Student: What surface does this minibinder cover on its target, thiamine phosphate synthase from Bacteroidales?

The target sequence: MKLIVISTPHFFNGEADVIFSLMEEGLEIFHLRKPEGKEEELRQLLKQIPDRYHNRIVLHDAFNLAKEFQVKGIHLNSRNREIPDYFTGSVSRSCHTLEEVINSSNEKVLYNYVFLSPIFNSISKEGYVSGFPTSTLAKAKEKGILTSKVIALGGIDITNITQIKALGFGGAAVLGFLWGKYPTLSDKKQLTERFKLLRDSITK

The 73-residue starting binder: NVESDVEGDSLEELEESLAALKTVIKERAAGESYDDDEGGEDRYSEEALNRLIEYYKIFLARYKEEKAERKKQ

The two are predicted to dock like this:
């Protein structure tokens, strides 16, 4: 199954070195998401990542950077809803209900994959998780709604990632377990080890 | 299947894994949160935290076993 890492929402010093370390360890799909990031900040981050790894990057923001960098794809979202005329790479988007997943195959856009979120959320902040009881996901699998094109997102960590394939997803996207709250360059070894734990768990 | 995750790891690999997990556990136990793709915070239940702690304990037990076994050799 696919293992996707989503970036921190804010830039940090040495971020490119950490991303490089993850890519050296076999990260094939990295979602670069900076909702408040300026195009120039994103350009400078991409310049710090070796060119040979740009084809592993999916942009959430500043899609015109795909003219300058040979990125893997773009991810459509509420901030950036349209595919640029010049872009022909991978296209993905986020879904929050099984109905949205079904409808995504009826859109004019042929998505390479879609996220379904949140799959595993905190119970303590809002009570029970409000989206996806195990029985609902099992029925969605039986109906063929969950396919290799559907990526699980939300609350995924080393304790639950092995369930994702059995639930019928084509992959998992991780964020908080990998990065923690305040990542720094000095964390590079630990962040890389968290990625390796996830990587090794899905290959066993 | 945490047991398969630790199988065959060296002492150095187990130490690195323990350090990486300990940091995440500490942040989550302090109630730290993180924005996700949905515009919300990364929210973990006490149940999710307890599962991560149990996962850590298995790595720790394996580390202790491996360390003791190498002293016999």
């Amino acid at each position: 199954m696919k293992l996707i890492v989503i970036s921190t929402p804010h830039f940090f010093n040495g971020e490119a070195d950490v991303i490089f370390s993850l890519m050296e360890e076999g990260l094939e799909i990295f979602h670069l998401r900076k909702p408040e990031g300026k195009e120039e900040e994103l350009r400078q981050l991409l310049k710090q990542i070796p060119d040979r790894y740009h084809n592993r990057i999916v942009l959430h923001d500043a899609f015109n950077l795909a003219k300058e960098f040979q990125v893997k794809g773009i991810h459509l979202n509420s901030r950036n809803r349209e595919i640029p005329d010049y872009f022909t790479g991978s296209v993905s988007r986020s879904c929050h209900t099984l109905e949205e997943v079904i409808n995504s195959s009826n859109e004019k856009v042929l998505y390479n994959y879609v996220f379904l979120s949140p799959i595993f959320n905190s119970i303590s902040k809002e009570g029970y998780v409000s989206g996806f009881p195990t029985s609902t996901l099992a029925k969605a699998k039986e109906k063929g709604i969950l396919t290799s094109k559907v990526i699980a997102l939300g609350g995924i960590d080393i304790t639950n990632i092995t369930q994702i394939k059995a639930l019928g997803f084509g992959g998992a996207a991780v964020l908080g377990f990998l990065w923690g709250k305040y990542p720094t360059l000095s964390d590079k070894k630990q962040l890389t080890e968290r990625f390796k734990l996830l990587r090794d768990s899905i290959t066993k | 299947n945490v047991e398969s995750d630790v199988e065959g790891d060296s002492l150095e690999e187990l130490e690195e894994s323990l350090a990486a997990l300990k940091t995440v556990i500490k942040e989550r136990a302090a109630g730290e949160s993180y924005d996700d793709d949905e515009g919300g915070e990364d929210r973990y239940s006490e149940e999710a935290l307890n599962r991560l702690i149990e996962y850590y304990k298995i790595f720790l037990a394996r580390y202790k076993e491996e360390k003791a076994e190498r002293k016999k050799q």

Tutor: It lies across the target's C-terminal helix and neighbouring loops, where hydrophobic side chains sit among charged ones. The structures are computed, and every judgement of binding derives from them rather than from measurement. Each mutant is compared with the incumbent, the best design so far.

Student: Binder Val6, in helix 1, grazes target Lys204. Does Val6→Ile impair binding?

Tutor: No; predicted binding is left intact. Isoleucine finds no steady contact, so its extra carbon probably has nothing to do. The starting design remains the incumbent.

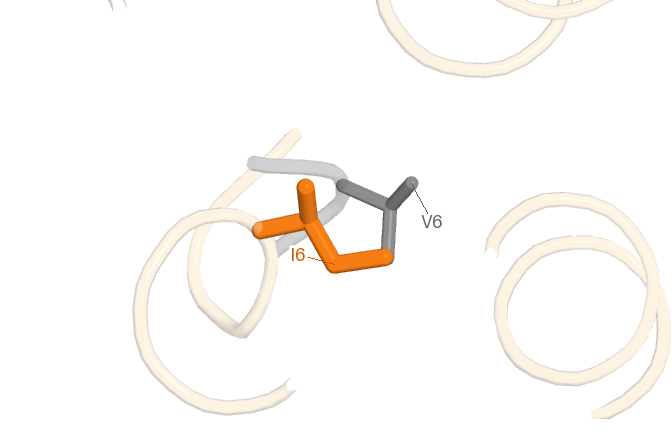
Binder Val6→Ile, with the old side chain gray and the new orange; target residues, blue elsewhere, are too distant to appear. These views use one predicted model apiece and draw its polar contacts as dashes; the description keeps to bonds found in a majority of the models.

Student: Binder Asp42, in strand 2, brushes target Gly176 and Phe177. What's the verdict on Asp42→Tyr?

Tutor: Favourable: predicted binding improves, and this mutant becomes the incumbent. Tyrosine only skims target Ser122, but the pose shifts. Binder Arg28 and Asp35 gain hydrogen bonds to the backbone of target Gly176, and binder Asp36 settles against target Gly154. The benefit may come from that repositioning.

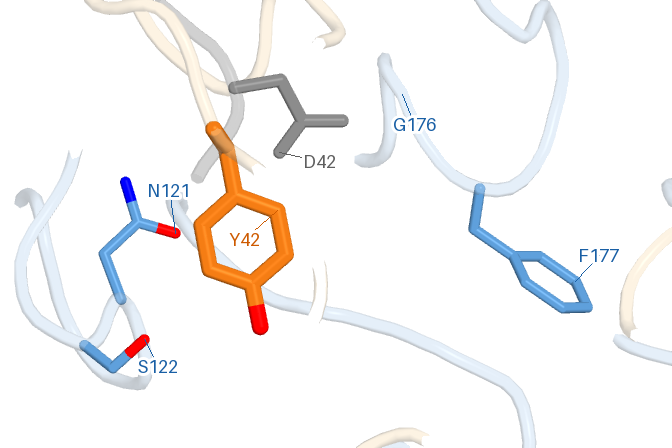
Binder Asp42→Tyr with target Asn121, Ser122, Gly176 and Phe177.

Student: Binder Asp36, in strand 1, also hydrogen-bonds to the backbone of target Gly155 and Gly176. I'm deciding whether to order Asp36→Ser. Does it bind better or worse than the incumbent?

Tutor: Neither, it's predicted to be about the same, so Asp36 stays. Serine only just reaches target Arg33 and Leu175. Gains elsewhere, including a salt bridge from binder Arg28 to target Asp157, may offset the lost contacts.

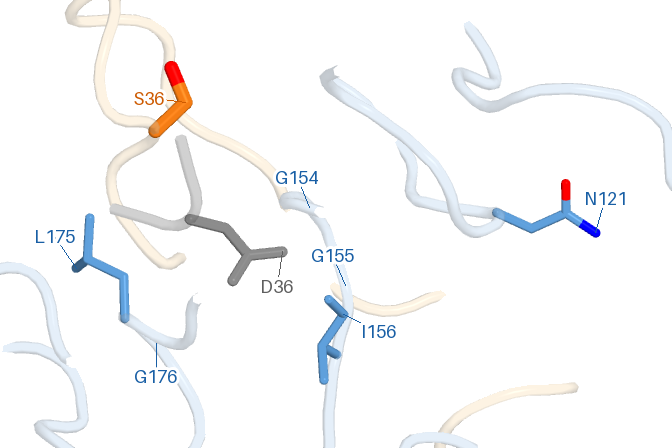
Binder Asp36→Ser with target Gly154, Gly155, Leu175 and Gly176.

Student: Binder Glu16, in helix 2, rests against target Glu193. Does Glu16→Gly impair binding?

Tutor: No, it improves predicted binding and is carried forward. Glycine hardly meets Glu193, while binder Ala20 gains contact with target Arg194. Relieving repulsion between two negative charges probably outweighs glycine's usual cost in a helix.

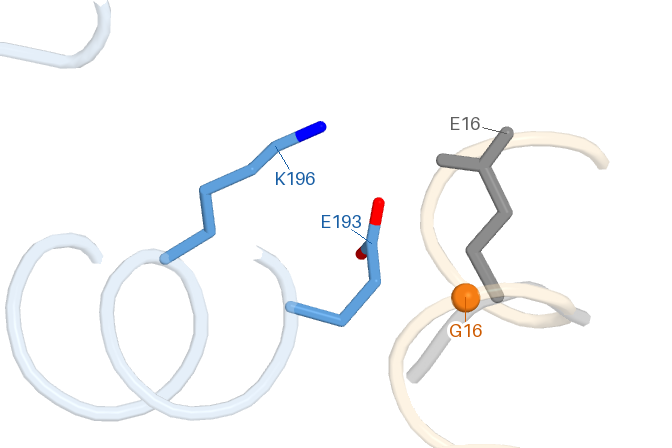
Binder Glu16→Gly with target Glu193 and Lys196.

Student: Binder Glu41, in strand 2, forms a salt bridge with target Lys125. What's the verdict on Glu41→Trp?

Tutor: Unfavourable, with far weaker predicted binding, so Glu41 stays. The mutant cannot be placed reliably on the target, leaving its contacts unknown. Trading a charge pair for a bulky ring is a plausible cause.

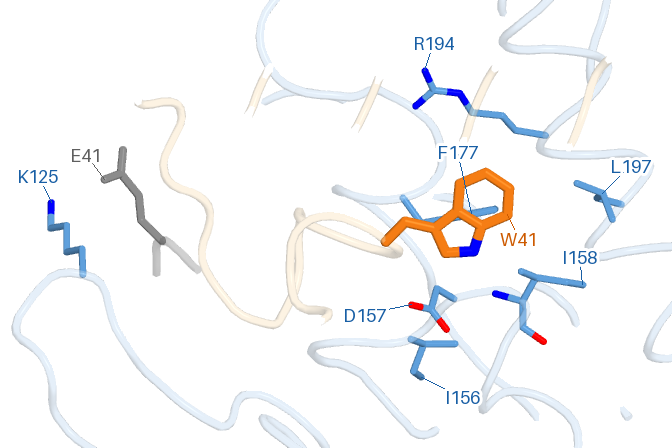
Binder Glu41→Trp, laid onto the earlier design's pose, with target residues including Lys125, Asp157 and Phe177.

Student: Binder Tyr34, in strand 1, lies against target Gly176. Would Tyr34→His bind better or worse?

Tutor: Much worse; predicted binding drops sharply, and Tyr34 is kept. Histidine still touches Gly176, though binder Ser17 loses target Leu197 and binder Asp36 loses its bond to target Gly155. These modest changes don't explain so large a drop.

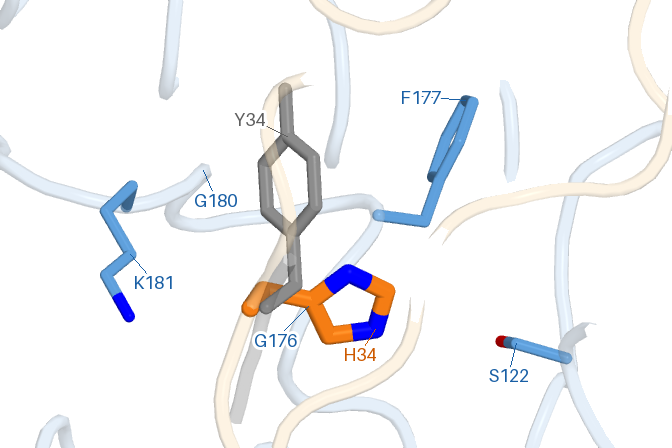
Binder Tyr34→His with target Gly176, Phe177, Gly180 and Lys181.

Student: Binder Arg51, in helix 3, leans on target Thr159. Does Arg51→Gln impair binding?

Tutor: No; modelled binding is left intact, and the incumbent stands. Glutamine also leans on Thr159, suggesting that this contact needs no positive charge.

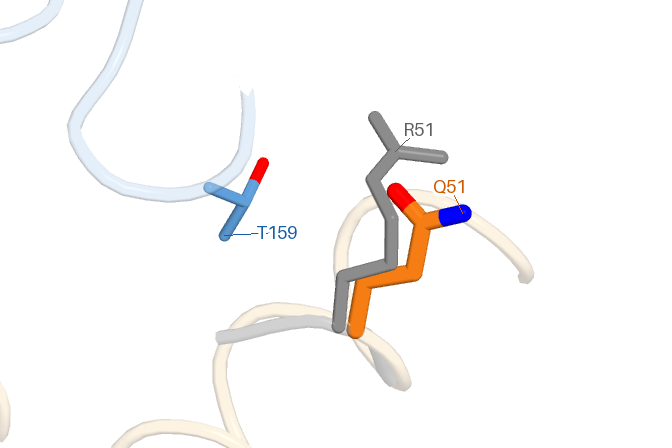
Binder Arg51→Gln with target Thr159.

Student: Binder Val24, in helix 2, sits against target Phe177 and Arg194, while binder Arg51 meets target Thr159. What's the verdict on Val24→Leu/Arg51→Glu?

Tutor: Unfavourable, with far weaker predicted binding; neither is kept. Both new residues retain those partners. Leucine may crowd its site, or glutamate may suit the vicinity of target Asp157 poorly, but the pair doesn't separate these possibilities.

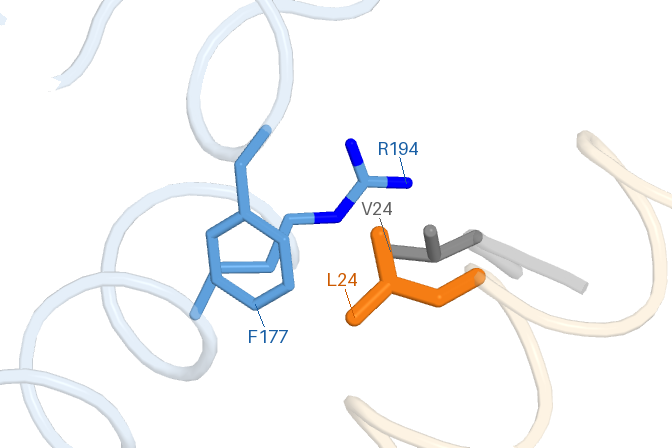
Binder Val24→Leu with target Phe177 and Arg194.

Student: Binder Tyr42 now lightly touches target Asn121, Ser122 and Ile123. If I order Tyr42→Met, should I expect better or worse binding?

Tutor: Neither, the prediction is about the same, so Tyr42 stays. Methionine fits against target Ser122 and Ser124. An aromatic ring seems unnecessary here; being larger than aspartate, or uncharged, may be what counts.

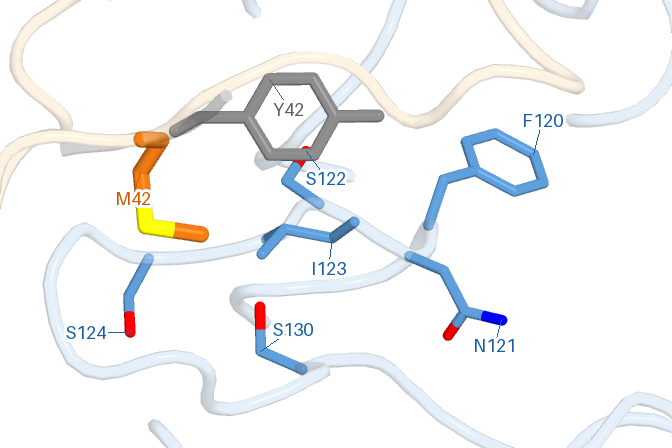
Binder Tyr42→Met with target Asn121, Ser122, Ile123 and Ser124.

Student: Binder Asp9, in the loop after helix 1, makes a salt bridge with target Lys204. Does Asp9→Phe impair binding?

Tutor: No, it improves predicted binding, giving a new incumbent. The ring lies along target Leu197, Asp200, Ser201 and Lys204, while binder Glu13 takes over the salt bridge. The likely advantage is covering more of the target helix while Lys204 keeps a charged partner.

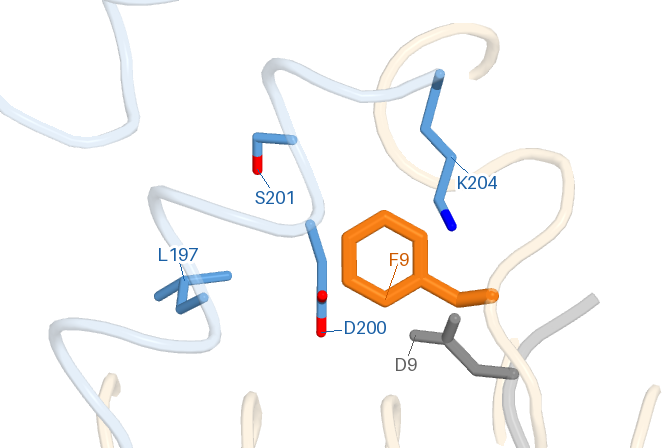
Binder Asp9→Phe with target Leu197, Asp200, Ser201 and Lys204.

Student: Binder Val24 contacts target Phe177 and Arg194. Binder Arg28, a helical turn away, hydrogen-bonds to the backbone of target Gly176 and Phe177, close to Arg194's like charge. What's the verdict on Val24→Ala/Arg28→Tyr?

Tutor: Unfavourable, with far weaker computed binding, so both are discarded. Alanine keeps only Phe177. Tyrosine touches Phe177 and hydrogen-bonds to target Asp157, but arginine's backbone bonds are gone. Either reduced packing or those lost bonds could be responsible.

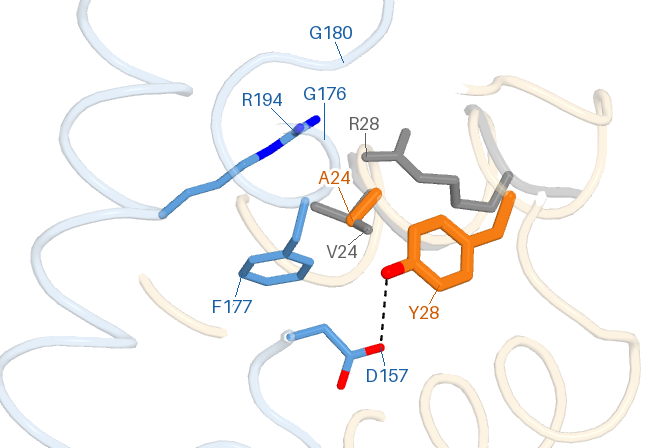
Binder Val24→Ala/Arg28→Tyr with target Asp157, Gly176, Phe177 and Arg194.

Student: Binder Tyr55, in helix 3, covers target Ile158 and Thr159 and hydrogen-bonds to the latter's backbone. Does Tyr55→Trp bind better or worse?

Tutor: Worse; predicted binding drops, and Tyr55 stays. Tryptophan covers the same residues without the hydrogen bond, and binder Arg28 loses its bond to target Phe177. Tyrosine's hydroxyl probably matters more than extra ring area.

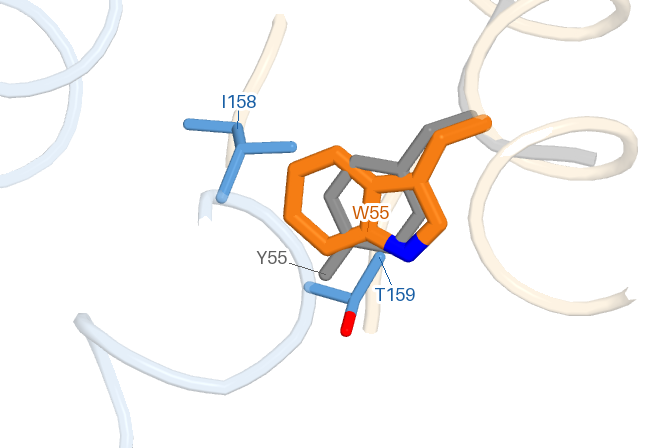
Binder Tyr55→Trp with target Ile158 and Thr159.

Student: Binder Thr23, in helix 2, touches target Gln190 and hydrogen-bonds to target Arg194. Does Thr23→Tyr impair binding?

Tutor: Yes, predicted binding is impaired, so Thr23 remains. Tyrosine contacts both residues but loses the hydrogen bond, perhaps because its hydroxyl sits too far out.

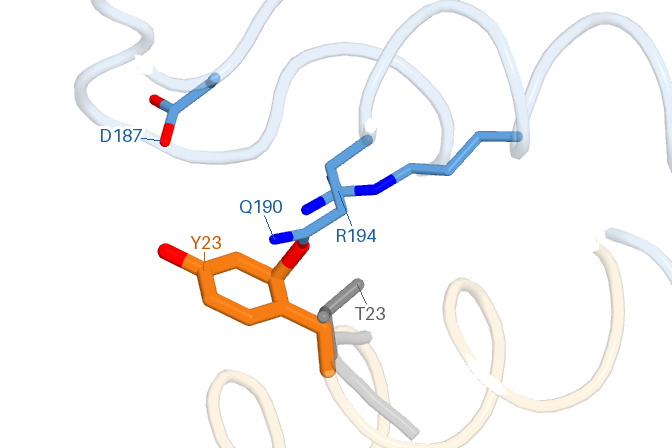
Binder Thr23→Tyr with target Asp187, Gln190 and Arg194.

Student: Binder Glu38, in a loop, touches target Arg33 and Leu153 and hydrogen-bonds to target His75 and Ser94. Binder Leu52, in helix 3, meets target Thr159. What's the verdict on Glu38→Lys/Leu52→Ala?

Tutor: Unfavourable, with far weaker predicted binding; the incumbent stands. No trustworthy pose emerges. Lysine would bring positive charge near Arg33, and alanine would remove hydrophobic bulk, but neither can be singled out.

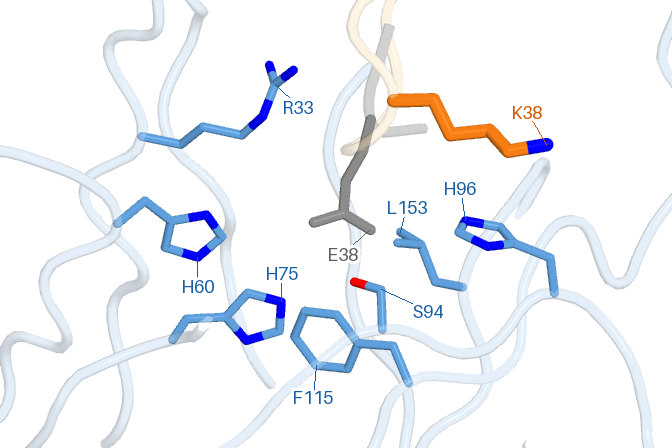
Binder Glu38→Lys with target Arg33, His75, Ser94 and Leu153.

Student: Binder Asp36 bonds to the backbone of target Gly155, and binder Leu52 rests on target Thr159. I'm considering ordering Asp36→Val/Leu52→Phe. Better or worse?

Tutor: Worse; modelled binding drops, and neither is adopted. Valine only brushes target Leu153, Gly154, Gly155 and Leu175, while phenylalanine spreads over target Asp157, Ile158, Thr159 and Phe177. Since serine is tolerated at binder position 36, losing aspartate alone is an unlikely explanation. Valine's nonpolar branching or phenylalanine's bulk may be at fault.

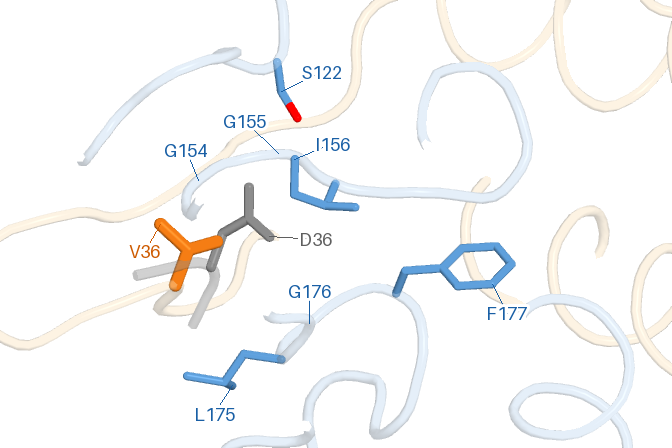
Binder Asp36→Val with target Gly154, Gly155, Leu175 and Gly176.

Student: Binder Asp5, in helix 1, hydrogen-bonds to target Thr162, and binder Asp37, in strand 1, touches target Leu153. Does Asp5→Met/Asp37→Tyr impair binding?

Tutor: No, it improves predicted binding, and both replacements join the incumbent. Methionine lies against target Ser201. Tyrosine nestles among target Ser117, Pro118, Ser122 and Leu153, hydrogen-bonding to Ser122, while binder Tyr42 gains contact with target Asn121 and Gly155. Fuller packing against these loops may help, though the credit belongs to the pair.

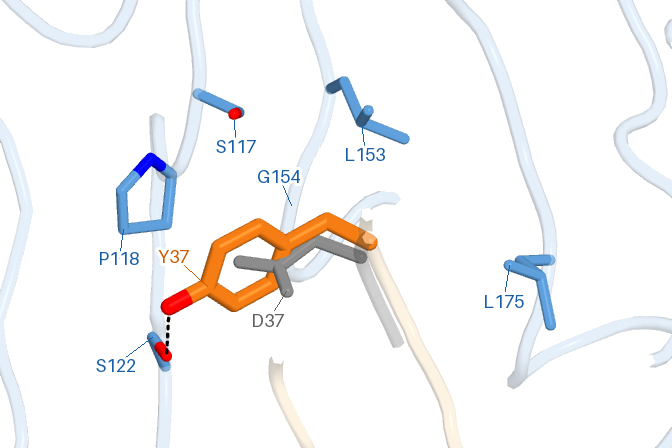
Binder Asp37→Tyr with target Ser117, Pro118, Ser122 and Leu153.

Student: Binder Gly8, in helix 1, scarcely reaches target Lys204. What's the verdict on Gly8→Glu?

Tutor: Neutral. Predicted binding is unchanged, so Gly8 stays. Glutamate lies against Lys204 without forming a salt bridge. Losses elsewhere, including binder Phe9's contact with target Leu197, may cancel any gain.

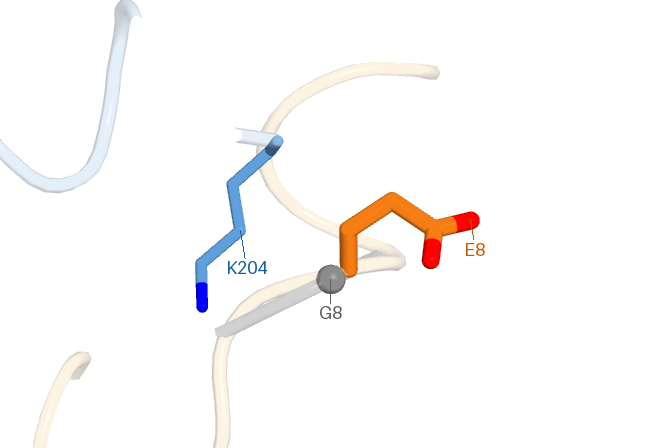
Binder Gly8→Glu with target Lys204.

Student: Binder Tyr44, in a loop, hydrogen-bonds to target Asp157. Would Tyr44→Phe bind better or worse than the incumbent?

Tutor: Worse; predicted binding drops, and Tyr44 is retained. Phenylalanine makes only glancing contact with Asp157. Because just the hydroxyl is removed, the missing hydrogen bond is the likely cause.

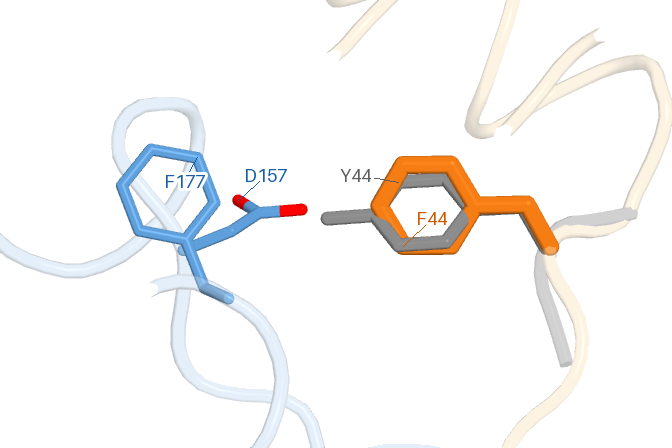
Binder Tyr44→Phe with target Asp157 and Phe177.

Student: Which design comes out best overall?

Tutor: The one carrying Asp5→Met/Asp9→Phe/Glu16→Gly/Asp37→Tyr/Asp42→Tyr. It is predicted to bind far better than the start, with a confidently modelled interface.

Its sequence: NVESMVEGFSLEELEGSLAALKTVIKERAAGESYDDYEGGEYRYSEEALNRLIEYYKIFLARYKEEKAERKKQ

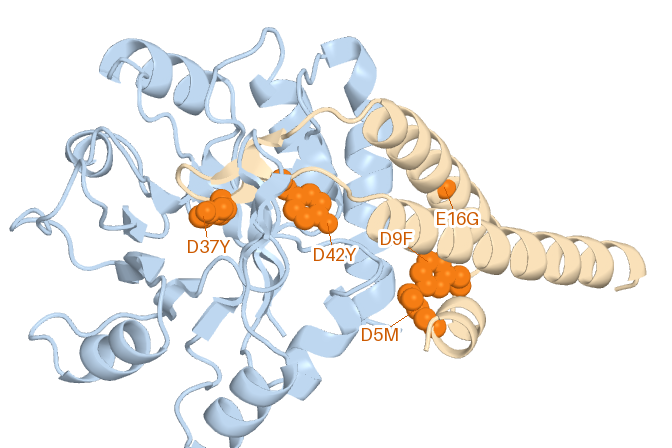
The whole final complex, with the target pale blue, the binder pale orange and side chains that differ from the start as orange spheres.

Student: So what does this target want from a binder?

Tutor: Along the target's C-terminal helix, the predictions favour a hydrophobic ring at binder position 9 and no acid at 16, opposite target Glu193. At the loops, they favour a large uncharged residue at binder position 42, and tyrosine at 37, assessed only together with methionine at 5.

They also favour keeping binder Thr23, Tyr44 and Tyr55, whose hydroxyls appear to supply useful hydrogen bonds, and Tyr34, for less clear reasons. Binder Val24, Arg28, Glu38 and Leu52 look worth preserving, though that evidence comes from paired replacements. Binder positions 6, 8, 36 and 51 each tolerate at least one alternative.

Avoid stripping acids indiscriminately. Every retained replacement removes one, yet mutants lacking binder Glu38 or Glu41, which have positively charged target neighbours, fare far worse in the predictions. Avoid bulk for its own sake too: at binder positions 23 and 55, the predictions favour the smaller side chain that can make a hydrogen bond.